Side-chain changes in a nanobody directed at a halobacterial PIN domain

An aspartate in a target loop stands out at this site, drawing contacts from both CDR1 and CDR3 of the starting nanobody. The target is a PIN domain-containing protein from Halobacteria, possibly a single domain of it.

Target sequence: MSRYTADGVAMARYLIDRLPPAVDELFERAEQGIDVIEAPTVTVSEAIWTTVNKKEIAGVTVDTTPNAVLRGLVNDGPVQIAPADEQDLAVAGSLIDHYTLHDALLIANHRVRGTEAVITKDEAFASEATVWR

Starting nanobody: QVQLQESGGGLVQAGGSLRLSCAASERLDDVTIVGWFRQAPGREREFLAQIRWDIDFAYYAESVKDRTTISRDNAKNTVYLEMNNLNADDTGIYFCAAVLRGGSFFNEENAYWGQGTQVTVSS

Computed backbone of the complex, before any changes:
């Protein structure tokens, strides 16, 4: 059982069925309970924000509500909320010179939780194992 | 196996509206996504709109988002497509499709397609 940390873009693209094949397989495995996809609250919040505010994502415009997104990702979906605490913040604080606040919190959660990789299309996470294929 | 039946096609005047229905032959318990696509003569099939069956989550192609609504009626196992302000470029065969849990429209794995309904827009 492998564990992964998801960014907001990955979760939004999961909901609109616009994931690359390798990432799509990871979400399918998480739906089956074979692997685990975790996300800190900051990236889940970004996924909600992006989809609710009718932003264009991968060529489509979404019409939804915050509760529907949360249900689709978490309550009835494959994503588990990974708790963030003071340790997450301390690690993120060491990263803010090089990353945005959101990316620093994402990386910090990945490191503190000890997940195998971050599911993100952002190749700038050079010190982290990442998945986007 | 789920079978999908489109209805509501036909001749429509330019500037008019259409409402298409996609009825499923059985409950859609294993279906995650239902969508509408169209194919004009000599062109590739085009995504229009999709809805996640189990939640209030719809999404639309940018080219039609301002005049298109997808909706569902779970009691009737039916998905609807409404499109307003039609023009000649909207002429084509409109297909309903459903994706089972774990599948995807983009790789077409585990997708079930209706036979399509013709929509013709006249001026």
């Amino acid at each position: 059982m492998s564990r992964y940390t998801a960014d907001g873009v990955a979760m939004a693209r999961y909901l609109i069925d616009r994931l690359p094949p390798a990432v799509d397989e990871l979400f399918e495995r998480a739906e089956q309970g074979i692997d685990v996809i975790e996300a800190p609250t900051v990236t889940v919040s970004e996924a909600i924000w992006t989809t609710v505010n009718k932003k264009e994502i991968a060529g489509v415009t979404v019409d939804t509500t915050p509760n529907a997104v949360l249900r689709g990702l978490v309550n009835d979906g494959p994503v588990q909320i990974a708790p963030a605490d003071e340790q997450d913040l301390a690690v993120a604080g060491s990263l803010i010179d090089h990353y945005t606040l959101h990316d620093a919190l994402l990386i910090a959660n990945h490191r503190v939780r000890g997940t195998e990789a971050v599911i993100t299309k952002d190749e700038a996470f050079a010190s982290e194992a990442t998945v986007w294929r | 196996q789920v079978q999908l039946q489109e209805s509501g096609g036909g001749l429509v005047q330019a500037g008019g509206s259409l409402r298409l229905s996609c009825a499923a032959s059985e409950r859609l318990d294993d279906v995650t996504i239902v969508g509408w696509f169209r194919q004009a003569p000599g062109r590739e099939r085009e995504f229009l709109a999709q809805i996640r069956w189990d939640i209030d989550f719809a999404y639309y192609a940018e080219s039609v988002k301002d005049r298109t609504t997808i909706s569902r009626d779970n009691a009737k196992n039916t998905v609807y497509l409404e499109m307003n302000n039609l023009n000649a470029d909207d002429t084509g065969i409109y297909f309903c499709a459903a994706v089972l849990r774990g599948g995807s429209f983009f790789n077409e794995e585990n997708a079930y397609w209706g036979q399509g309904t013709q929509v013709t827009v006249s001026s």

Residues are numbered sequentially along each chain, without an antibody numbering scheme. Nothing here is measured: the structures are computed, and every effect on binding reflects a prediction model's assessment of the interface.

The aspartate is target Asp17. Nearby, the nanobody's CDR2 and adjoining framework lie along the target's Val60–Thr64 strand and against helix residues including Leu15, Ile16, Ala68 and Arg71. Each round makes one change to the reference, the best design so far, which at first is the starting nanobody.

Round 1. G102T, in CDR3, is predicted to weaken binding sharply. Gly102 only grazes target Glu28 and Glu31, yet with threonine the nanobody has no reliable placement. The loop may need glycine's small size or backbone freedom.

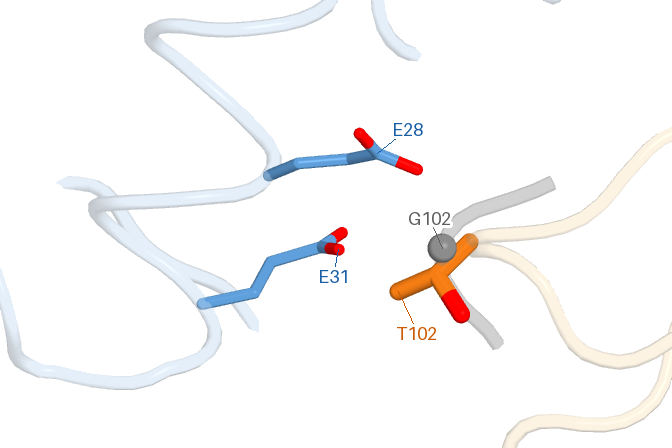
G102T near target Glu28 and Glu31, with the old side chain gray, the new one orange and target residues blue. In every panel, a dashed line is a polar contact in that particular model; the description keeps to bonds found in a majority of the models.

Round 2. The calculation strongly disfavors S104H, also in CDR3. Ser104 hydrogen-bonds to target Asp17, whereas the histidine variant yields no trustworthy complex. Histidine can donate a hydrogen bond too, but its ring may be too bulky here.

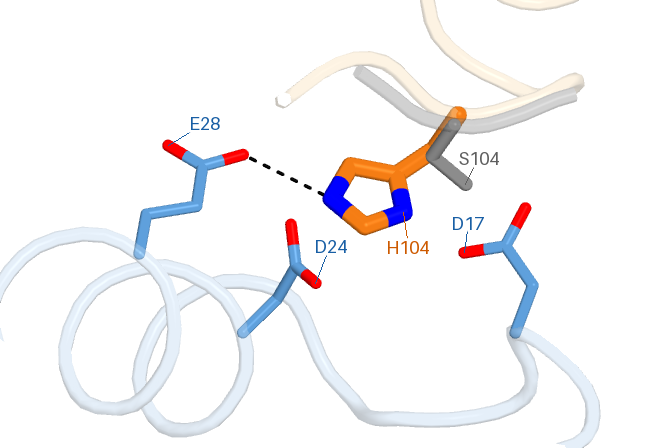
S104H with target Asp17, Asp24 and Glu28.

Round 3. N107I is predicted to impair binding severely. Asn107 of CDR3 makes only a glancing contact with target Asp24, and isoleucine leaves the pose uncertain. So faint a contact does not explain the loss, though a polar residue may better suit this acidic neighborhood.

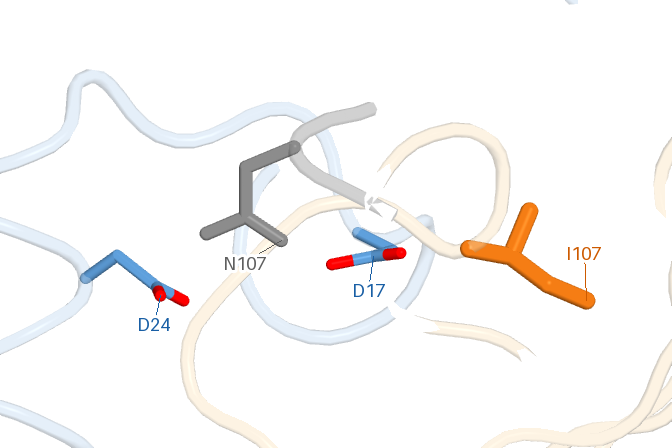
N107I, laid onto the earlier design's pose, with target Asp17 and Asp24.

Round 4. G102H is heavily disfavored by the calculation. In place of glycine's light touch on target Glu28 and Glu31, no dependable arrangement emerges. Histidine and threonine differ in shape but fare alike, suggesting that the cost lies in giving up glycine.

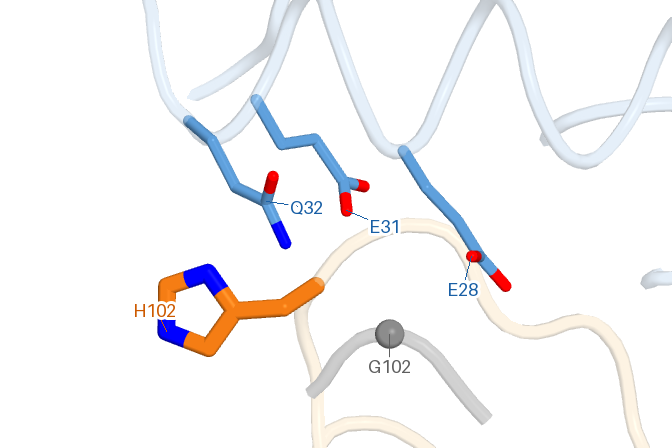
G102H, superimposed on the earlier design's pose, with target Glu28, Glu31 and Gln32.

Round 5. In CDR2, D56S is predicted to weaken binding greatly. The backbone of the nanobody's Asp56 hydrogen-bonds to target Thr64. Serine could in principle keep that bond, so the contact does not explain why the pose becomes unreliable.

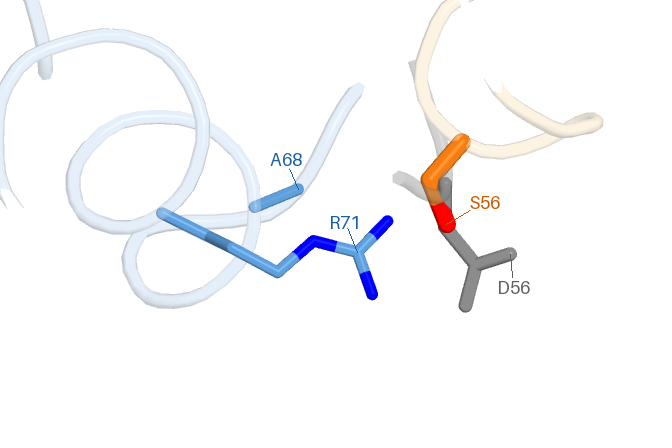
D56S beside target Ala68 and Arg71.

Round 6. D56A is likewise predicted to impair binding severely. With alanine, the backbone bond to target Thr64 gives way to an unresolved docking. Since neither small residue substitutes for aspartate, its carboxylate may help shape CDR2.

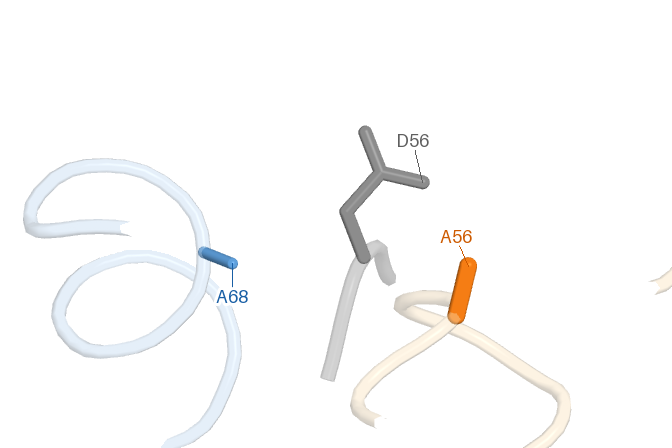
D56A beside target Ala68.

Round 7. The calculation also strongly disfavors D56W. The large aromatic residue gives no credible pose in which to look for the bond to target Thr64. Losses with both small and large replacements suggest a need for aspartate itself.

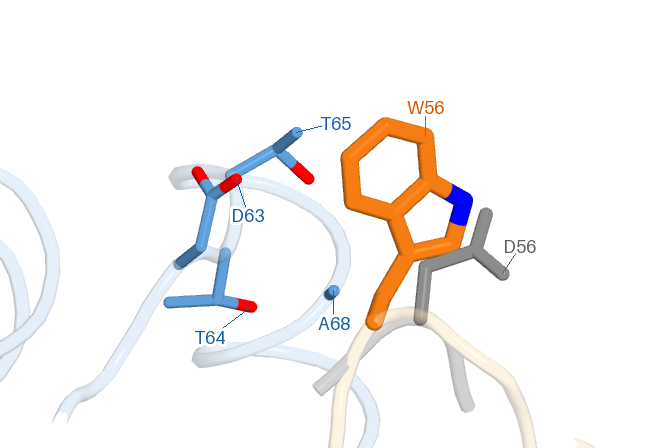
D56W with target Asp63, Thr64, Thr65 and Ala68.

Round 8. I55Y, in CDR2, is predicted to weaken binding markedly. Ile55 rests against the target's helical Ala68 and Arg71, while the tyrosine variant cannot be placed with confidence. A long, rigid ring may fit this surface less well than a branched aliphatic chain.

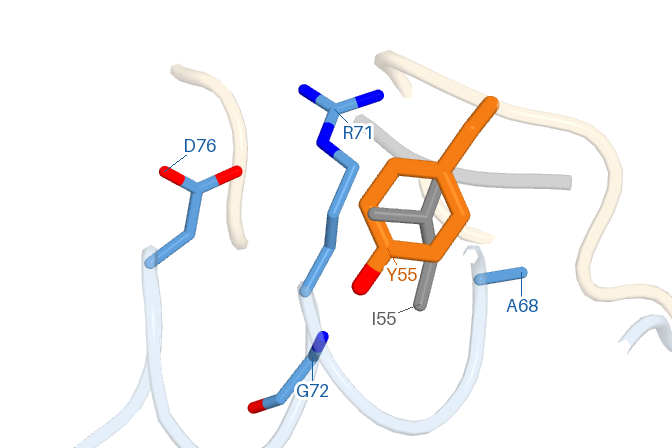
I55Y with target Ala68, Arg71, Gly72 and Asp76.

Round 9. A58I is predicted to impair binding substantially. Ala58 of CDR2 pairs backbone to backbone with target Asp63, and isoleucine leaves no convincing complex. Such pairing requires the chains to approach closely, which added bulk may hinder.

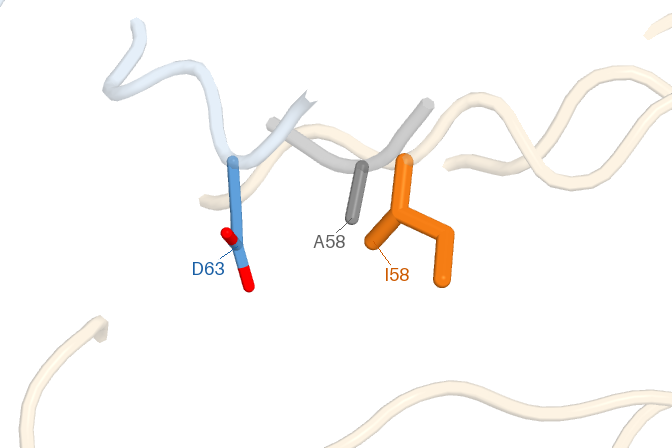
A58I next to target Asp63.

Round 10. G102Q is strongly disfavored by the calculation. Glutamine brushes target Glu28 and Glu31 much as glycine does, but in CDR2, Arg52 loses its hydrogen bond and packing with target Leu15, and Ile55 leaves target Ala68. A side chain at this CDR3 position may thus disturb how the whole nanobody sits.

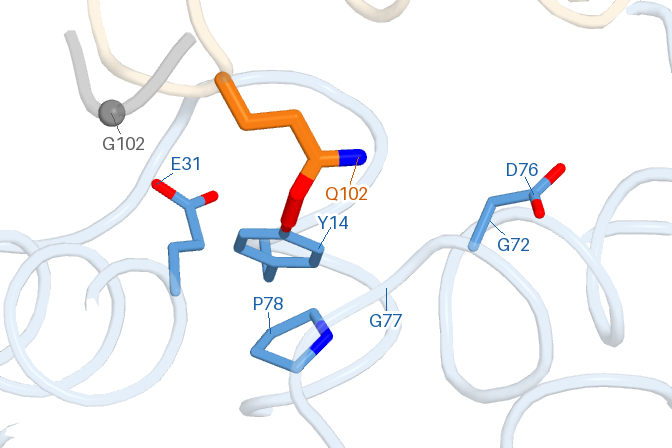
G102Q, with the old binder laid onto the new pose, near target Tyr14, Glu31, Gly72 and Asp76.

Round 11. F106G, in CDR3, is predicted to weaken binding. Phe106 lies against target Asp17 and Arg18, whereas glycine makes no lasting contact. Ser104 also loses its bond to Asp17, and new packing of Ile55 on target Gly72 evidently does not compensate. The ring probably both covers the target loop and steadies CDR3.

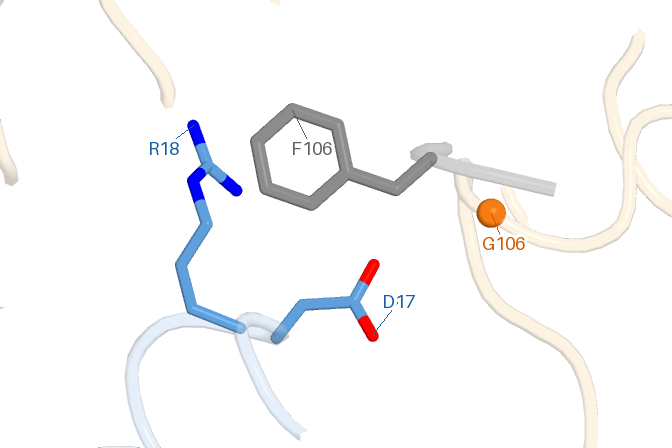
F106G with target Asp17 and Arg18.

Round 12. D54P is predicted to impair binding greatly. The backbone of Asp54, in CDR2, hydrogen-bonds to target Arg71, and the proline variant has no well-defined pose. Proline restricts the backbone and lacks an amide hydrogen, either of which could distort this loop.

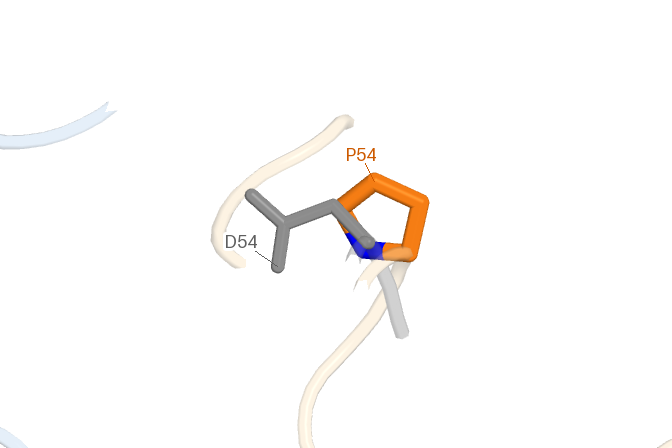
D54P, with no target residue close enough to be drawn.

Round 13. The calculation heavily disfavors R101I. Arg101 of CDR3 only skims target Glu31, but with isoleucine the docking is in doubt. Its positive charge may complement this acidic helix even without a steady salt bridge.

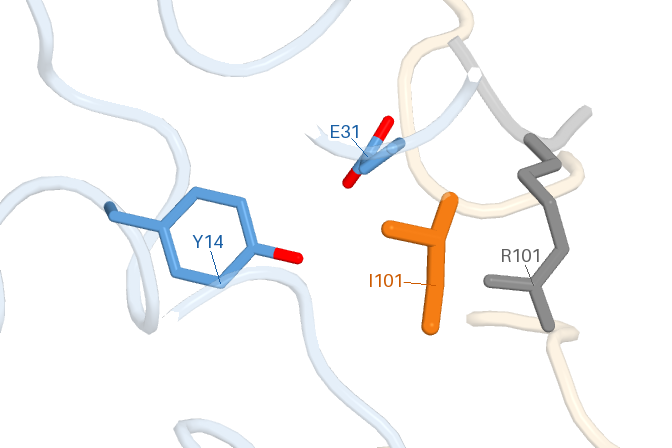
R101I with target Tyr14 and Glu31.

Round 14. T32R, in CDR1, is predicted to strengthen binding. Thr32 has no persistent target contact, whereas the longer, positively charged arginine forms a salt bridge with target Asp17. Ile55 gains packing on target Gly72, while Ser104 loses its bond to Asp17 and Phe106 its contact with target Arg18. The charge pair plausibly outweighs these losses, and this variant becomes the reference.

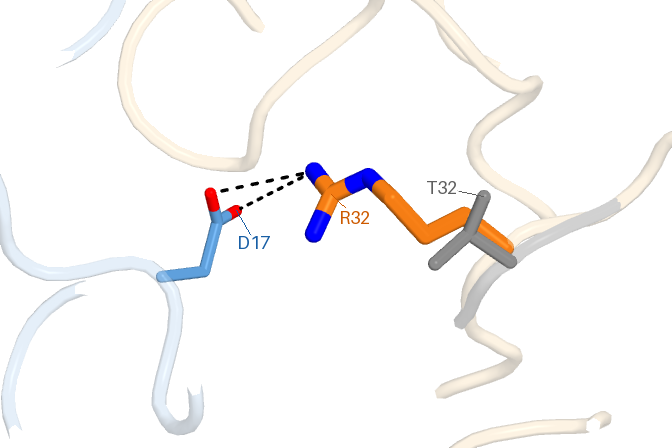
T32R with target Asp17.

Round 15. I55V, made on the Arg32 reference, is predicted to impair binding. Valine touches the same target residues as isoleucine, Ala68, Arg71 and Gly72, so no lost contact accounts for the result. One carbon shorter, it may cover the helix less fully. Together with the tyrosine result, this suggests a narrow size preference.

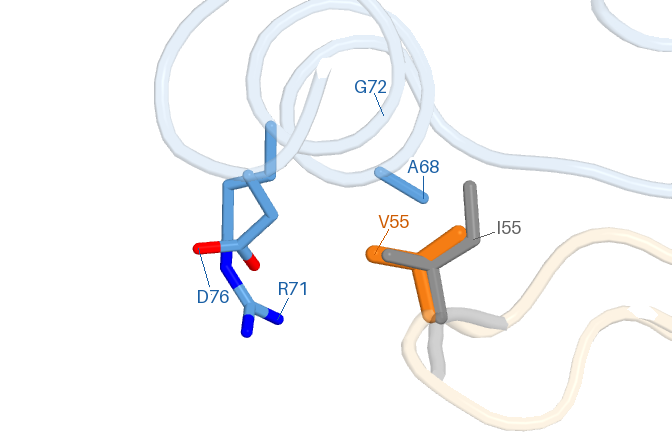
I55V with target Ala68, Arg71, Gly72 and Asp76.

Round 16. R52Y, in CDR2, is predicted to improve binding. In the current reference, Arg52 merely packs against target Leu15; tyrosine keeps that packing and hydrogen-bonds to the Leu15 backbone. Framework Glu62 gains a backbone pairing with target Gly59 and packing on Gly59 and Val60, while Ile33 releases target Asp17 and Ile55 releases Gly72. A rigid ring tipped with a hydroxyl may suit leucine's nonpolar side chain and polar backbone together. The change joins T32R in the reference.

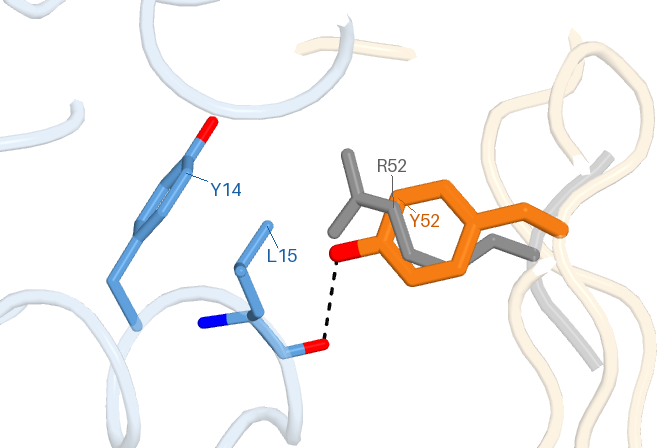
R52Y with target Tyr14 and Leu15.

Round 17. F57V is predicted to weaken binding drastically. Phe57 of CDR2 nestles among target Leu15, Ile16, Thr51, Val62, Thr64 and Val69, and the valine variant finds no secure placement. Valine is hydrophobic too, but probably too short to fill this pocket. The reference is unchanged.

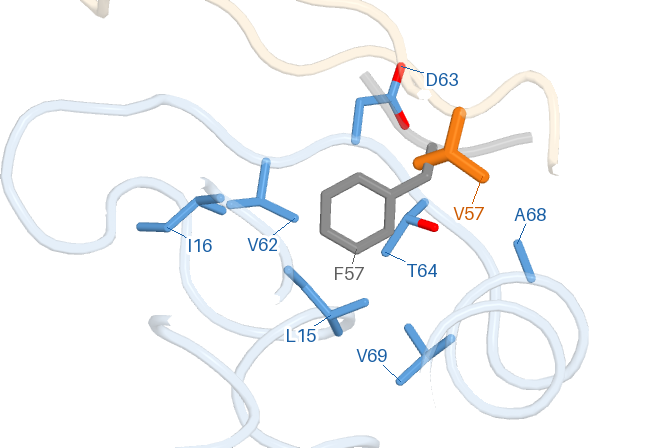
F57V with target Leu15, Ile16, Val62, Thr64 and Val69.

The best design overall carries T32R and R52Y. Its modelled interface is confident, and the calculation favors it by a wide margin over the start.

Final nanobody: QVQLQESGGGLVQAGGSLRLSCAASERLDDVRIVGWFRQAPGREREFLAQIYWDIDFAYYAESVKDRTTISRDNAKNTVYLEMNNLNADDTGIYFCAAVLRGGSFFNEENAYWGQGTQVTVSS

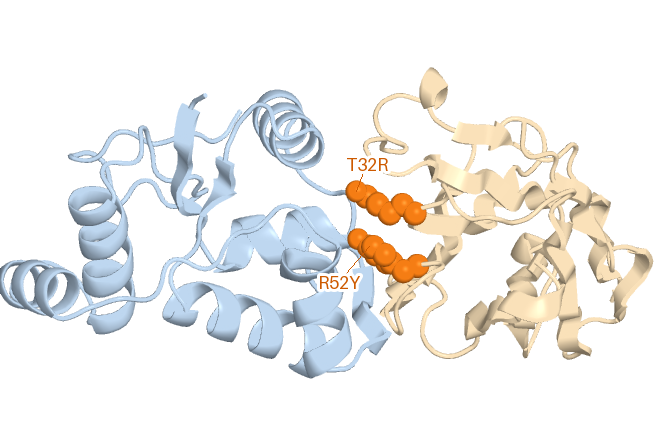
The final complex, with the target pale blue, the nanobody pale orange and side chains that differ from the start as orange spheres.

The predictions favor an interface centered on CDR2 and the adjoining framework. Phe57 fills the largely hydrophobic pocket between the target's helices and strand, Tyr52 and Tyr59 combine packing with hydrogen bonds to the backbones of target Leu15 and Ile16, and Ile55 covers target Ala68 and Arg71. Along the target's Gly59–Thr64 stretch, the nanobody's Asp56, Ala58, Tyr60 and Glu62 supply backbone hydrogen bonds, flanked by packing from Phe47 and Lys65. Of these positions, those tested favor tyrosine at 52, isoleucine at 55, aspartate at 56, a large aromatic residue at 57 and a small one at 58.

Toward the target's acidic residues, the calculation prefers arginine at nanobody positions 32 and 101, glycine at 102, small polar residues at 104 and 107, and phenylalanine over glycine at 106. The reason for Arg32 remains tentative, since its salt bridge is not among the final model's contacts. In that model, the backbones of Gly102 and Phe105 bond to target Glu31 and Asp17, respectively, and Ser104 bonds to target Asp24. The predictions argue against proline at 54, added bulk at 58, 102 or 104, smaller residues at 55, 57 or 106, and isoleucine in place of the polar CDR3 residues that face the acidic surface.